The starting design is a 125-residue nanobody set against a mostly helical face of a bacterial TusA-related sulfurtransferase.

Target: MSNSCDADYFLDITSDVCPITFVKTKLKLEKMQVGETLSVRLKGEEPRRNVPESVQELGHLILKLEPEVIAEGVSVFHLLIQKKG

Starting nanobody: QVQLVESGGGSVQAGGSLRLSCAASGYTSSIDVYGWFRQAPGKEREGVAALTTFPSNTYYADSVKGRFTVSLDNAKNTVYLQMNSLKPEDTALYYCAALDVRLADDDNLNGYNYWGQGTQVTVSA

Predicted complex (target, then binder):
Amino acid sequence: MSNSCDADYFLDITSDVCPITFVKTKLKLEKMQVGETLSVRLKGEEPRRNVPESVQELGHLILKLEPEVIAEGVSVFHLLIQKKG
Amino acid sequence: QVQLVESGGGSVQAGGSLRLSCAASGYTSSIDVYGWFRQAPGKEREGVAALTTFPSNTYYADSVKGRFTVSLDNAKNTVYLQMNSLKPEDTALYYCAALDVRLADDDNLNGYNYWGQGTQVTVSA
Repeated sequence: MSNSCDADYFLDITSDVCPITFVKTKLKLEKMQVGETLSVRLKGEEPRRNVPESVQELGHLILKLEPEVIAEGVSVFHLLIQKKG
Repeated sequence: QVQLVESGGGSVQAGGSLRLSCAASGYTSSIDVYGWFRQAPGKEREGVAALTTFPSNTYYADSVKGRFTVSLDNAKNTVYLQMNSLKPEDTALYYCAALDVRLADDDNLNGYNYWGQGTQVTVSA
């Protein structure tokens, strides 16, 4: 299944812990144009909840949040964000 | 350039409270995250609490949730860690750290840019 091939940009934060996960995502979004999309690869329950919530607080749109593989015990997800103005 | 100076460490009996302060000086308006870390003898340094500056959000290690509170006084550029219901397991050298994400490239974002010298917290049974 192709999760990020239709996004304008990609960011991998699977090696980071909150809030660094969010801060890196925010920096990437700041460099994008309105309407562009960003696919974020993240790992763990805390980033899975906190990053989308904080991104929405900034006013951006969450398009998808999907597991990287269809398997039990999956901890890696792809978050698709659309930058809003 | 940012400098961080911790204070407020000391000795306390289990069940007691301490408030740590971290005075930030220099170019502090660009700081994205303030963090508190601790390191006990023979253990790796661990994150305790963190605060993002915009949007303003707080984060805690599971071992301290409900007991510790991080806050920021923007007027004084001072970050606080209120530590309540202290346990002997909280004994450690506590460090303040700060991150300006714009000063680091992707290879340098694994850690915080600025660190204090630490303040000792000792909790006796």

Numbering is sequential along each chain, with no antibody scheme. Structures and binding effects here are model predictions, and experiments might show something else.

The binder's V33 in CDR1 and A50, T52 and Y59 in CDR2 gather around the target's loop residue P19. Binder F54 and P55 lean on the nearby helices. From CDR3, V101 covers target V23 and L27, L109 touches K24, and R102 forms a salt bridge with E30. Each variant mutates the best binder so far, the incumbent, and is judged against it.

The predicted effect of P55Y with L99M is a large loss of binding. P55 nestles against target F22, E57 and L58, while L99 only grazes I20 and V23. The variant has no reliable placement, perhaps because tyrosine is too bulky for proline's niche.

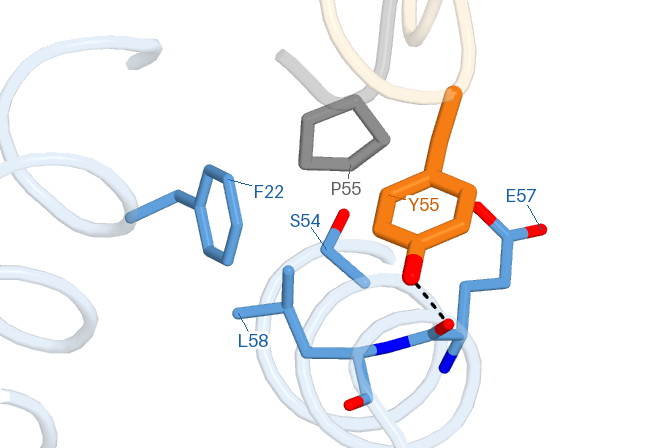
P55Y near target F22, E57 and L58, with the old side chain gray, the new one orange and target residues blue. Only one of the repeated predictions is pictured each time, with dashes for its possible hydrogen bonds; the text follows the consensus of the predictions, so the two can differ.

Y59E and L109F send predicted binding far down. Y59 lies against target C18, P19 and N50, and L109 against K24. Glutamate trades a broad ring for a charge, plausibly a poor match for cysteine and proline, but no dependable pose emerges to check this.

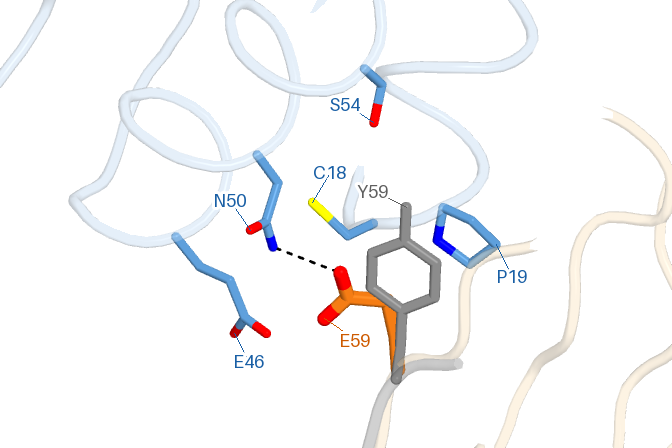
Y59E beside target C18, P19 and N50.

F54D and R102K make the modelled binder less sticky. F54 touches target L58 and hydrogen-bonds to K26 through the backbone, whereas aspartate merely brushes F22 and K26. K102 loses the salt bridge to target E30, so either mutation could be responsible.

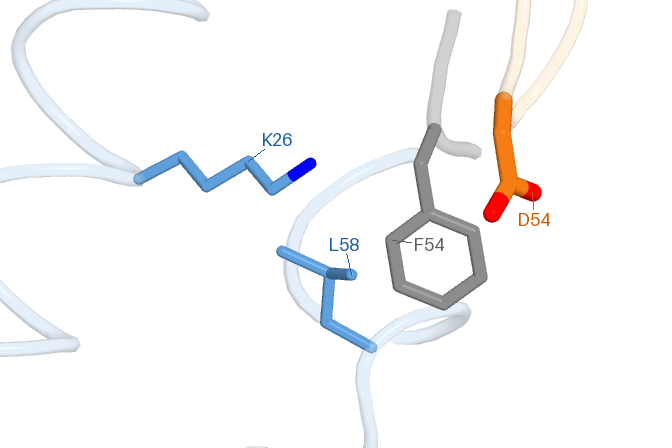
F54D with target K26 and L58.

With V33M and V101I, the binder is predicted to hold less firmly. It also sits differently: position 33 leaves target P19 for I20, V23 and K24, and position 101 slides from V23 and L27 to L27, K28 and K31. The longer methionine may not fit beside P19.

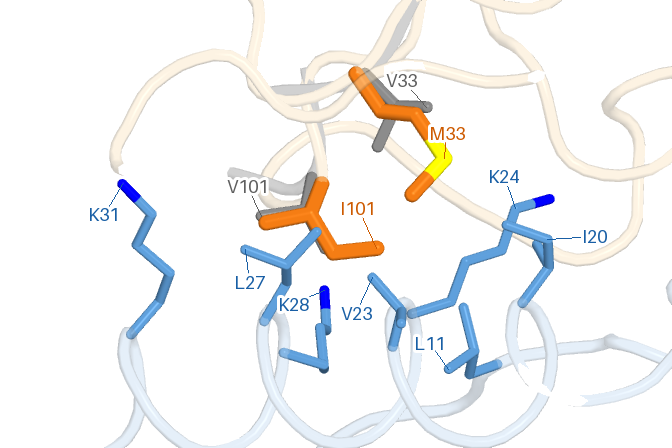
V101I and V33M near target I20, V23, K24, L27, K28 and K31, with the old binder laid onto the new pose.

For V33H with Y59N, the computed effect is a steep reduction in binding. Both original residues touch target P19, and the variant finds no convincing pose. More polar side chains probably make a poorer cradle for that nonpolar ring.

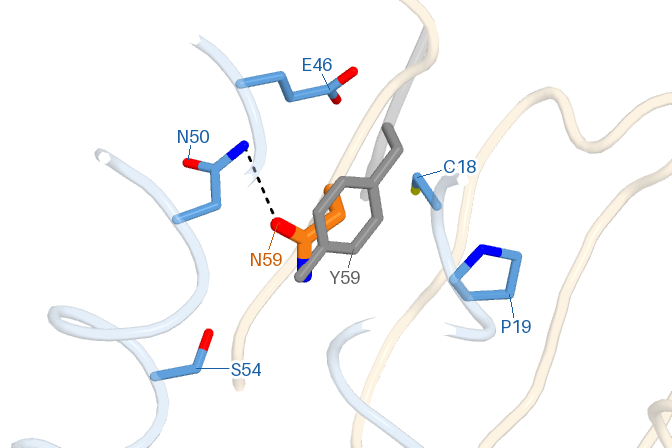
Y59N near target C18, P19 and N50.

F54W and V101I bring predicted binding up. W54 keeps the backbone hydrogen bond to target K26 and the contact with L58, while I101 still covers V23 and L27. Binder R102 now rests against target L27 and is no longer close to the like charge of K26. Larger hydrophobic side chains and less repulsion could both help, though neither mutation can be credited alone. This variant becomes the incumbent.

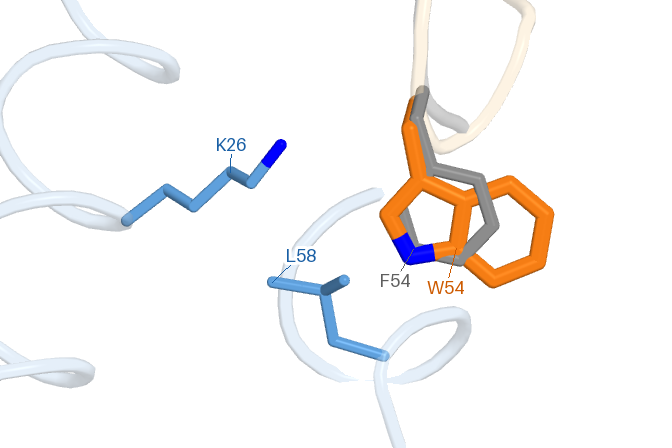
F54W alongside target K26 and L58.

N57H and I101W leave the binder less sticky in the model. Binder N57 hydrogen-bonds to target S54 and E57; histidine keeps the E57 bond and touches E53. W101 retains target L27 but loses V23. Binder D32 also leaves V23, and R102 loses L27 and E30. A new salt bridge from binder D106 to target K31 apparently cannot compensate.

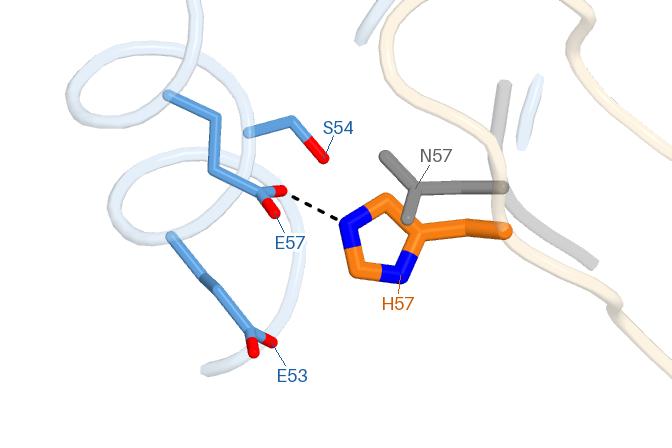
N57H with target E53, S54 and E57.

With I101F and L109I, the predicted hold is much weaker. No trustworthy pose replaces the one in which I101 meets target V23 and L27. A rigid aromatic ring may suit that surface poorly, though the altered branching at binder position 109 could also matter.

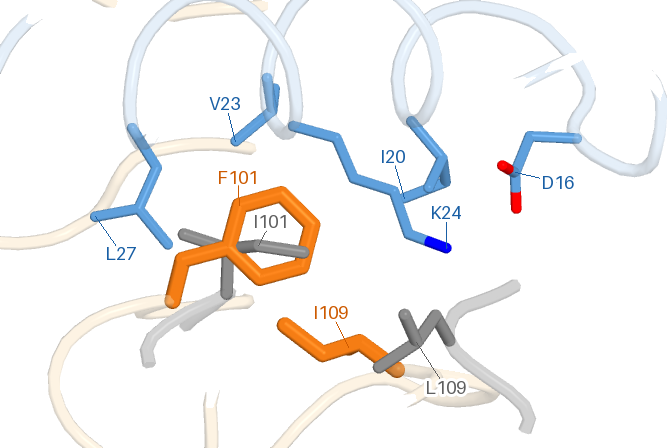
I101F and L109I near target I20, V23, K24 and L27.

The modelled effect of T52I with S56G is a large drop in binding. T52 touches target P19, while S56 has no lasting contact. The variant's placement is uncertain. Isoleucine might crowd the proline, or glycine might loosen CDR2.

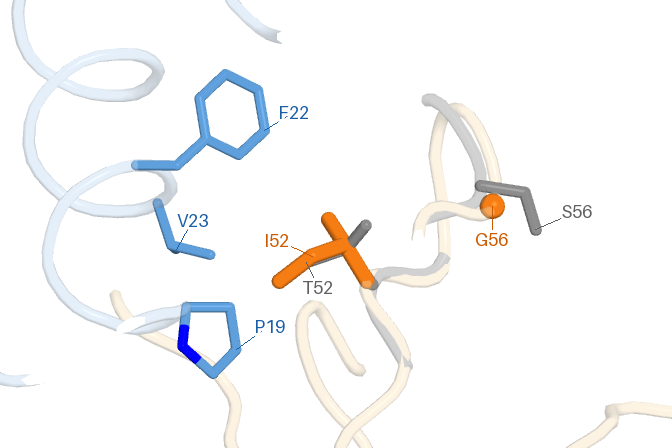
T52I and S56G near target P19, F22 and V23, with the variant laid onto the earlier pose.

L103R and N108S raise predicted binding. Neither CDR3 position touches the target steadily before or after, so the contacts do not explain the gain. Both mutations join F54W and V101I in the new incumbent.

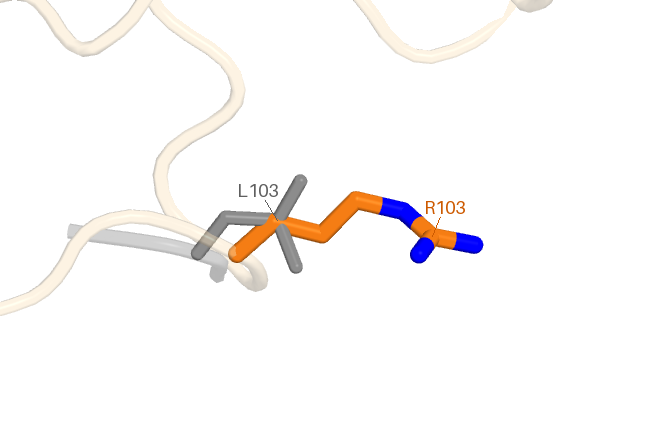
L103R, with no target residue close enough to draw.

W54K and I101L make the computed binder far less sticky, and it settles in another orientation. L101 still reaches target V23 and L27, but K54 loses the backbone bond to K26 and finds no stable partner. A lysine so near the target's K26 may be repelled.

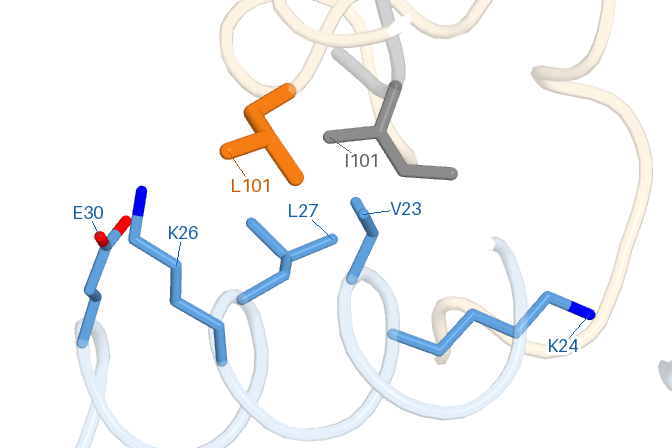
I101L among target V23, K24, K26, L27 and E30.

With Y59W and I101E, the binder is expected to hold far less firmly. The model cannot place it with confidence. Glutamate brings charge to the hydrophobic target residues V23 and L27, and tryptophan may overfill tyrosine's place by C18, P19 and N50.

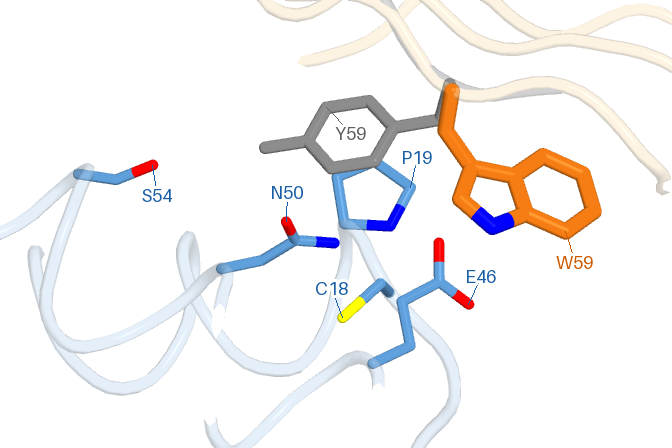
Y59W near target C18, P19 and N50, with the variant laid onto the earlier pose.

V33N with Y59F has a strongly negative predicted effect on binding, and leaves no reliable pose. In the incumbent, V33 touches target P19 and V23, a nonpolar setting that probably disfavors asparagine. Phenylalanine removes only Y59's hydroxyl, but the pairing hides whether that matters.

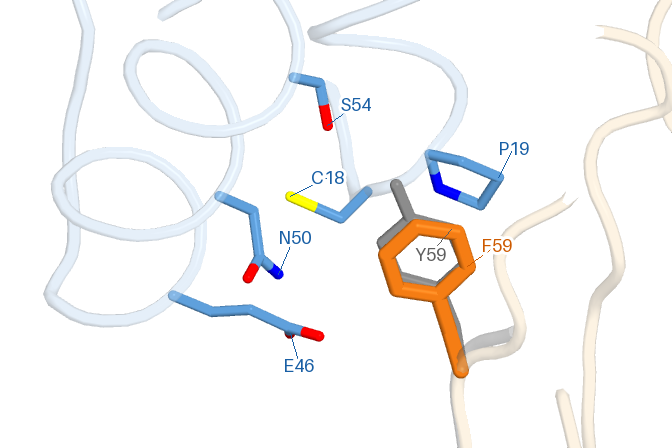
Y59F near target C18, P19 and N50, with the variant laid onto the earlier pose.

R102K and G111Y lower predicted binding. This time K102 preserves arginine's contact with target L27 and salt bridge to E30. Where G111 skims target I20, tyrosine presses against I20 and K24 and hydrogen-bonds to K24. Binder Y112 loses I20, however, so the new ring may simply displace a useful neighbor.

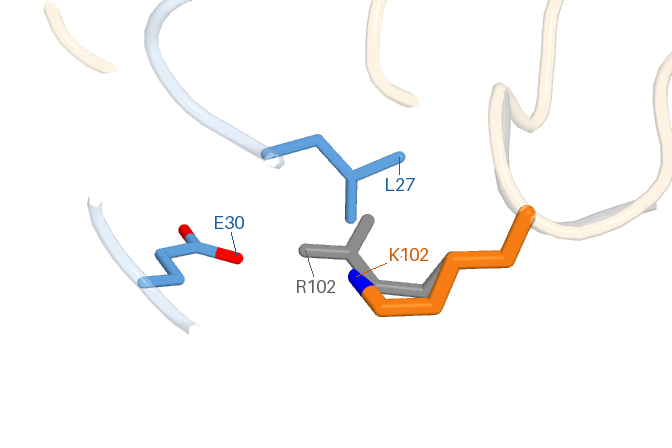
R102K with target L27 and E30.

D32N and T52F render the binder much less sticky in the prediction. D32 touches target V23 and T52 touches P19, but the variant has no credible pose. As with isoleucine earlier, a larger side chain at 52 may not fit.

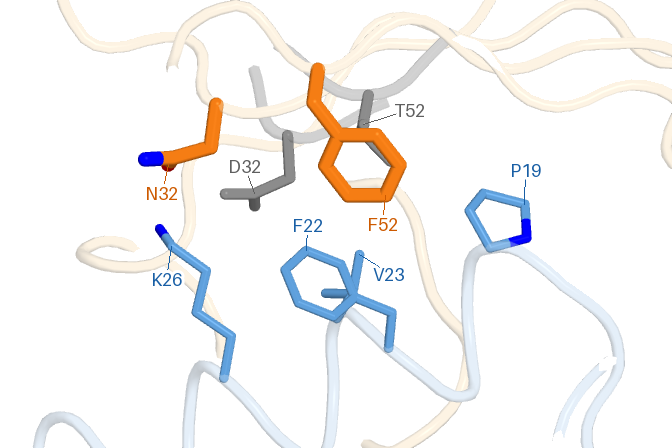
T52F and D32N near target P19, F22, V23 and K26.

With Y59K and Y112F, the modelled grip is far weaker and the placement unresolved. Lysine lacks the flat surface that Y59 offers target C18, P19 and N50. Phenylalanine keeps the ring that Y112 lays on target I20, making it the milder change chemically.

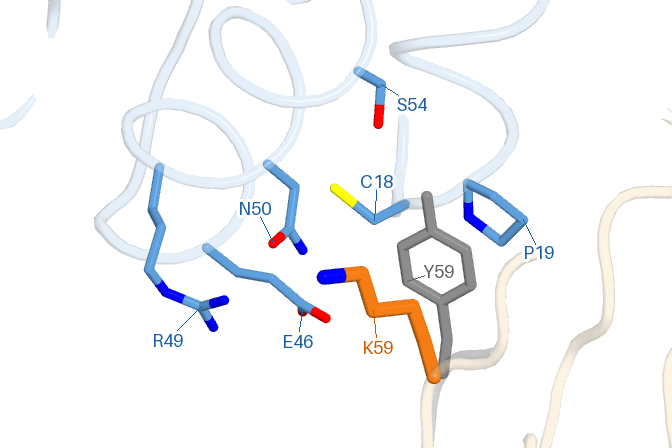
Y59K near target C18, P19 and N50, with the variant laid onto the earlier pose.

The computed effect of W54Q with Y59R is a large reduction in binding. Q54 keeps the backbone bond to target K26, while R59 touches C18 but gives up P19 and N50. Those lost contacts are a plausible cause, although both positions lose an aromatic ring.

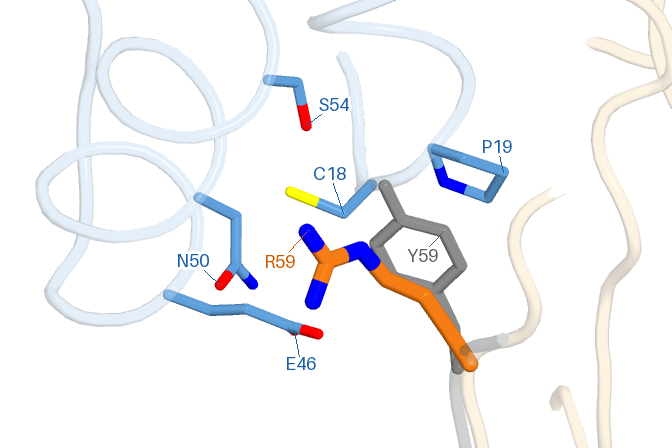
Y59R beside target C18, P19 and N50.

I101V and Y112R take predicted binding sharply down, with no dependable pose. Valine trims the side chain covering target V23 and L27, and arginine replaces the ring on I20 with a charge. The starting design manages with V101, so suspicion leans toward Y112R.

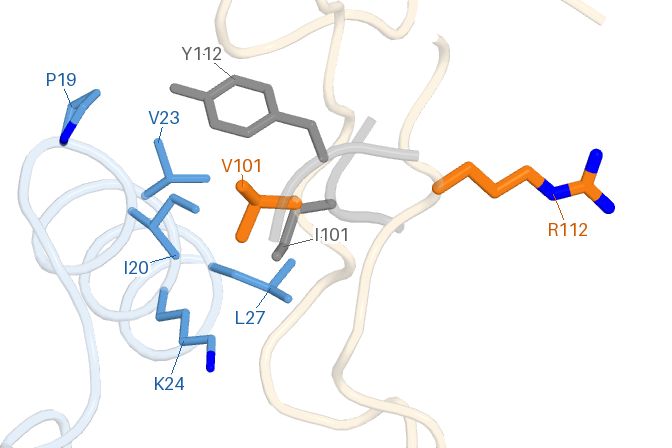
I101V and Y112R near target I20, V23, K24 and L27, with the variant laid onto the earlier pose.

The best design overall carries F54W, V101I, L103R and N108S. It is predicted to bind far better than the start, with moderate confidence in its interface.

Final nanobody: QVQLVESGGGSVQAGGSLRLSCAASGYTSSIDVYGWFRQAPGKEREGVAALTTWPSNTYYADSVKGRFTVSLDNAKNTVYLQMNSLKPEDTALYYCAALDIRRADDDSLNGYNYWGQGTQVTVSA

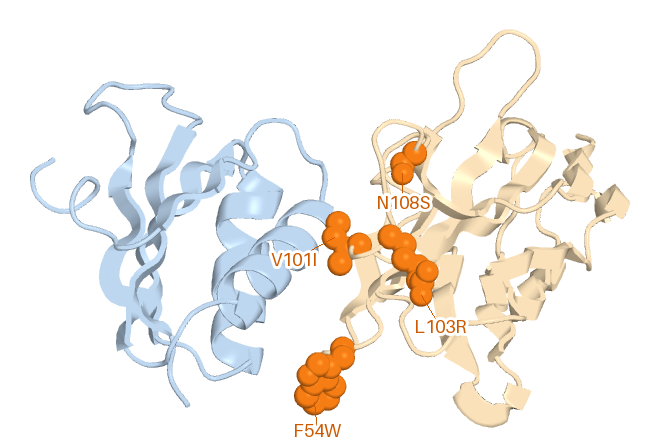
The final complex, with the target pale blue, the binder pale orange and side chains that differ from the start as orange spheres.

Because mutations come in pairs, the lessons for single positions are inferences. Around the target's P19, the predictions favor compact binder residues, V33, A50 and T52, together with Y59 spanning target C18, P19 and N50. Every variant that replaces V33, T52 or Y59 fares worse, even when the substitute is similar.

Along the helices, they favor a large aromatic at binder position 54 beside target K26, proline at 55 against F22, E57 and L58, and asparagine at 57 bonding to E57. The target's hydrophobic I20, V23 and L27 suit the binder's L99, Y112 and a branched aliphatic at 101, isoleucine in the best design. Binder D32 also touches V23, and R102 supplies the positive charge for target E30.

The predictions argue against extra bulk or polarity around target P19, charge at binder position 54, aromatic or acidic residues at 101, and new contacts bought at the expense of existing ones.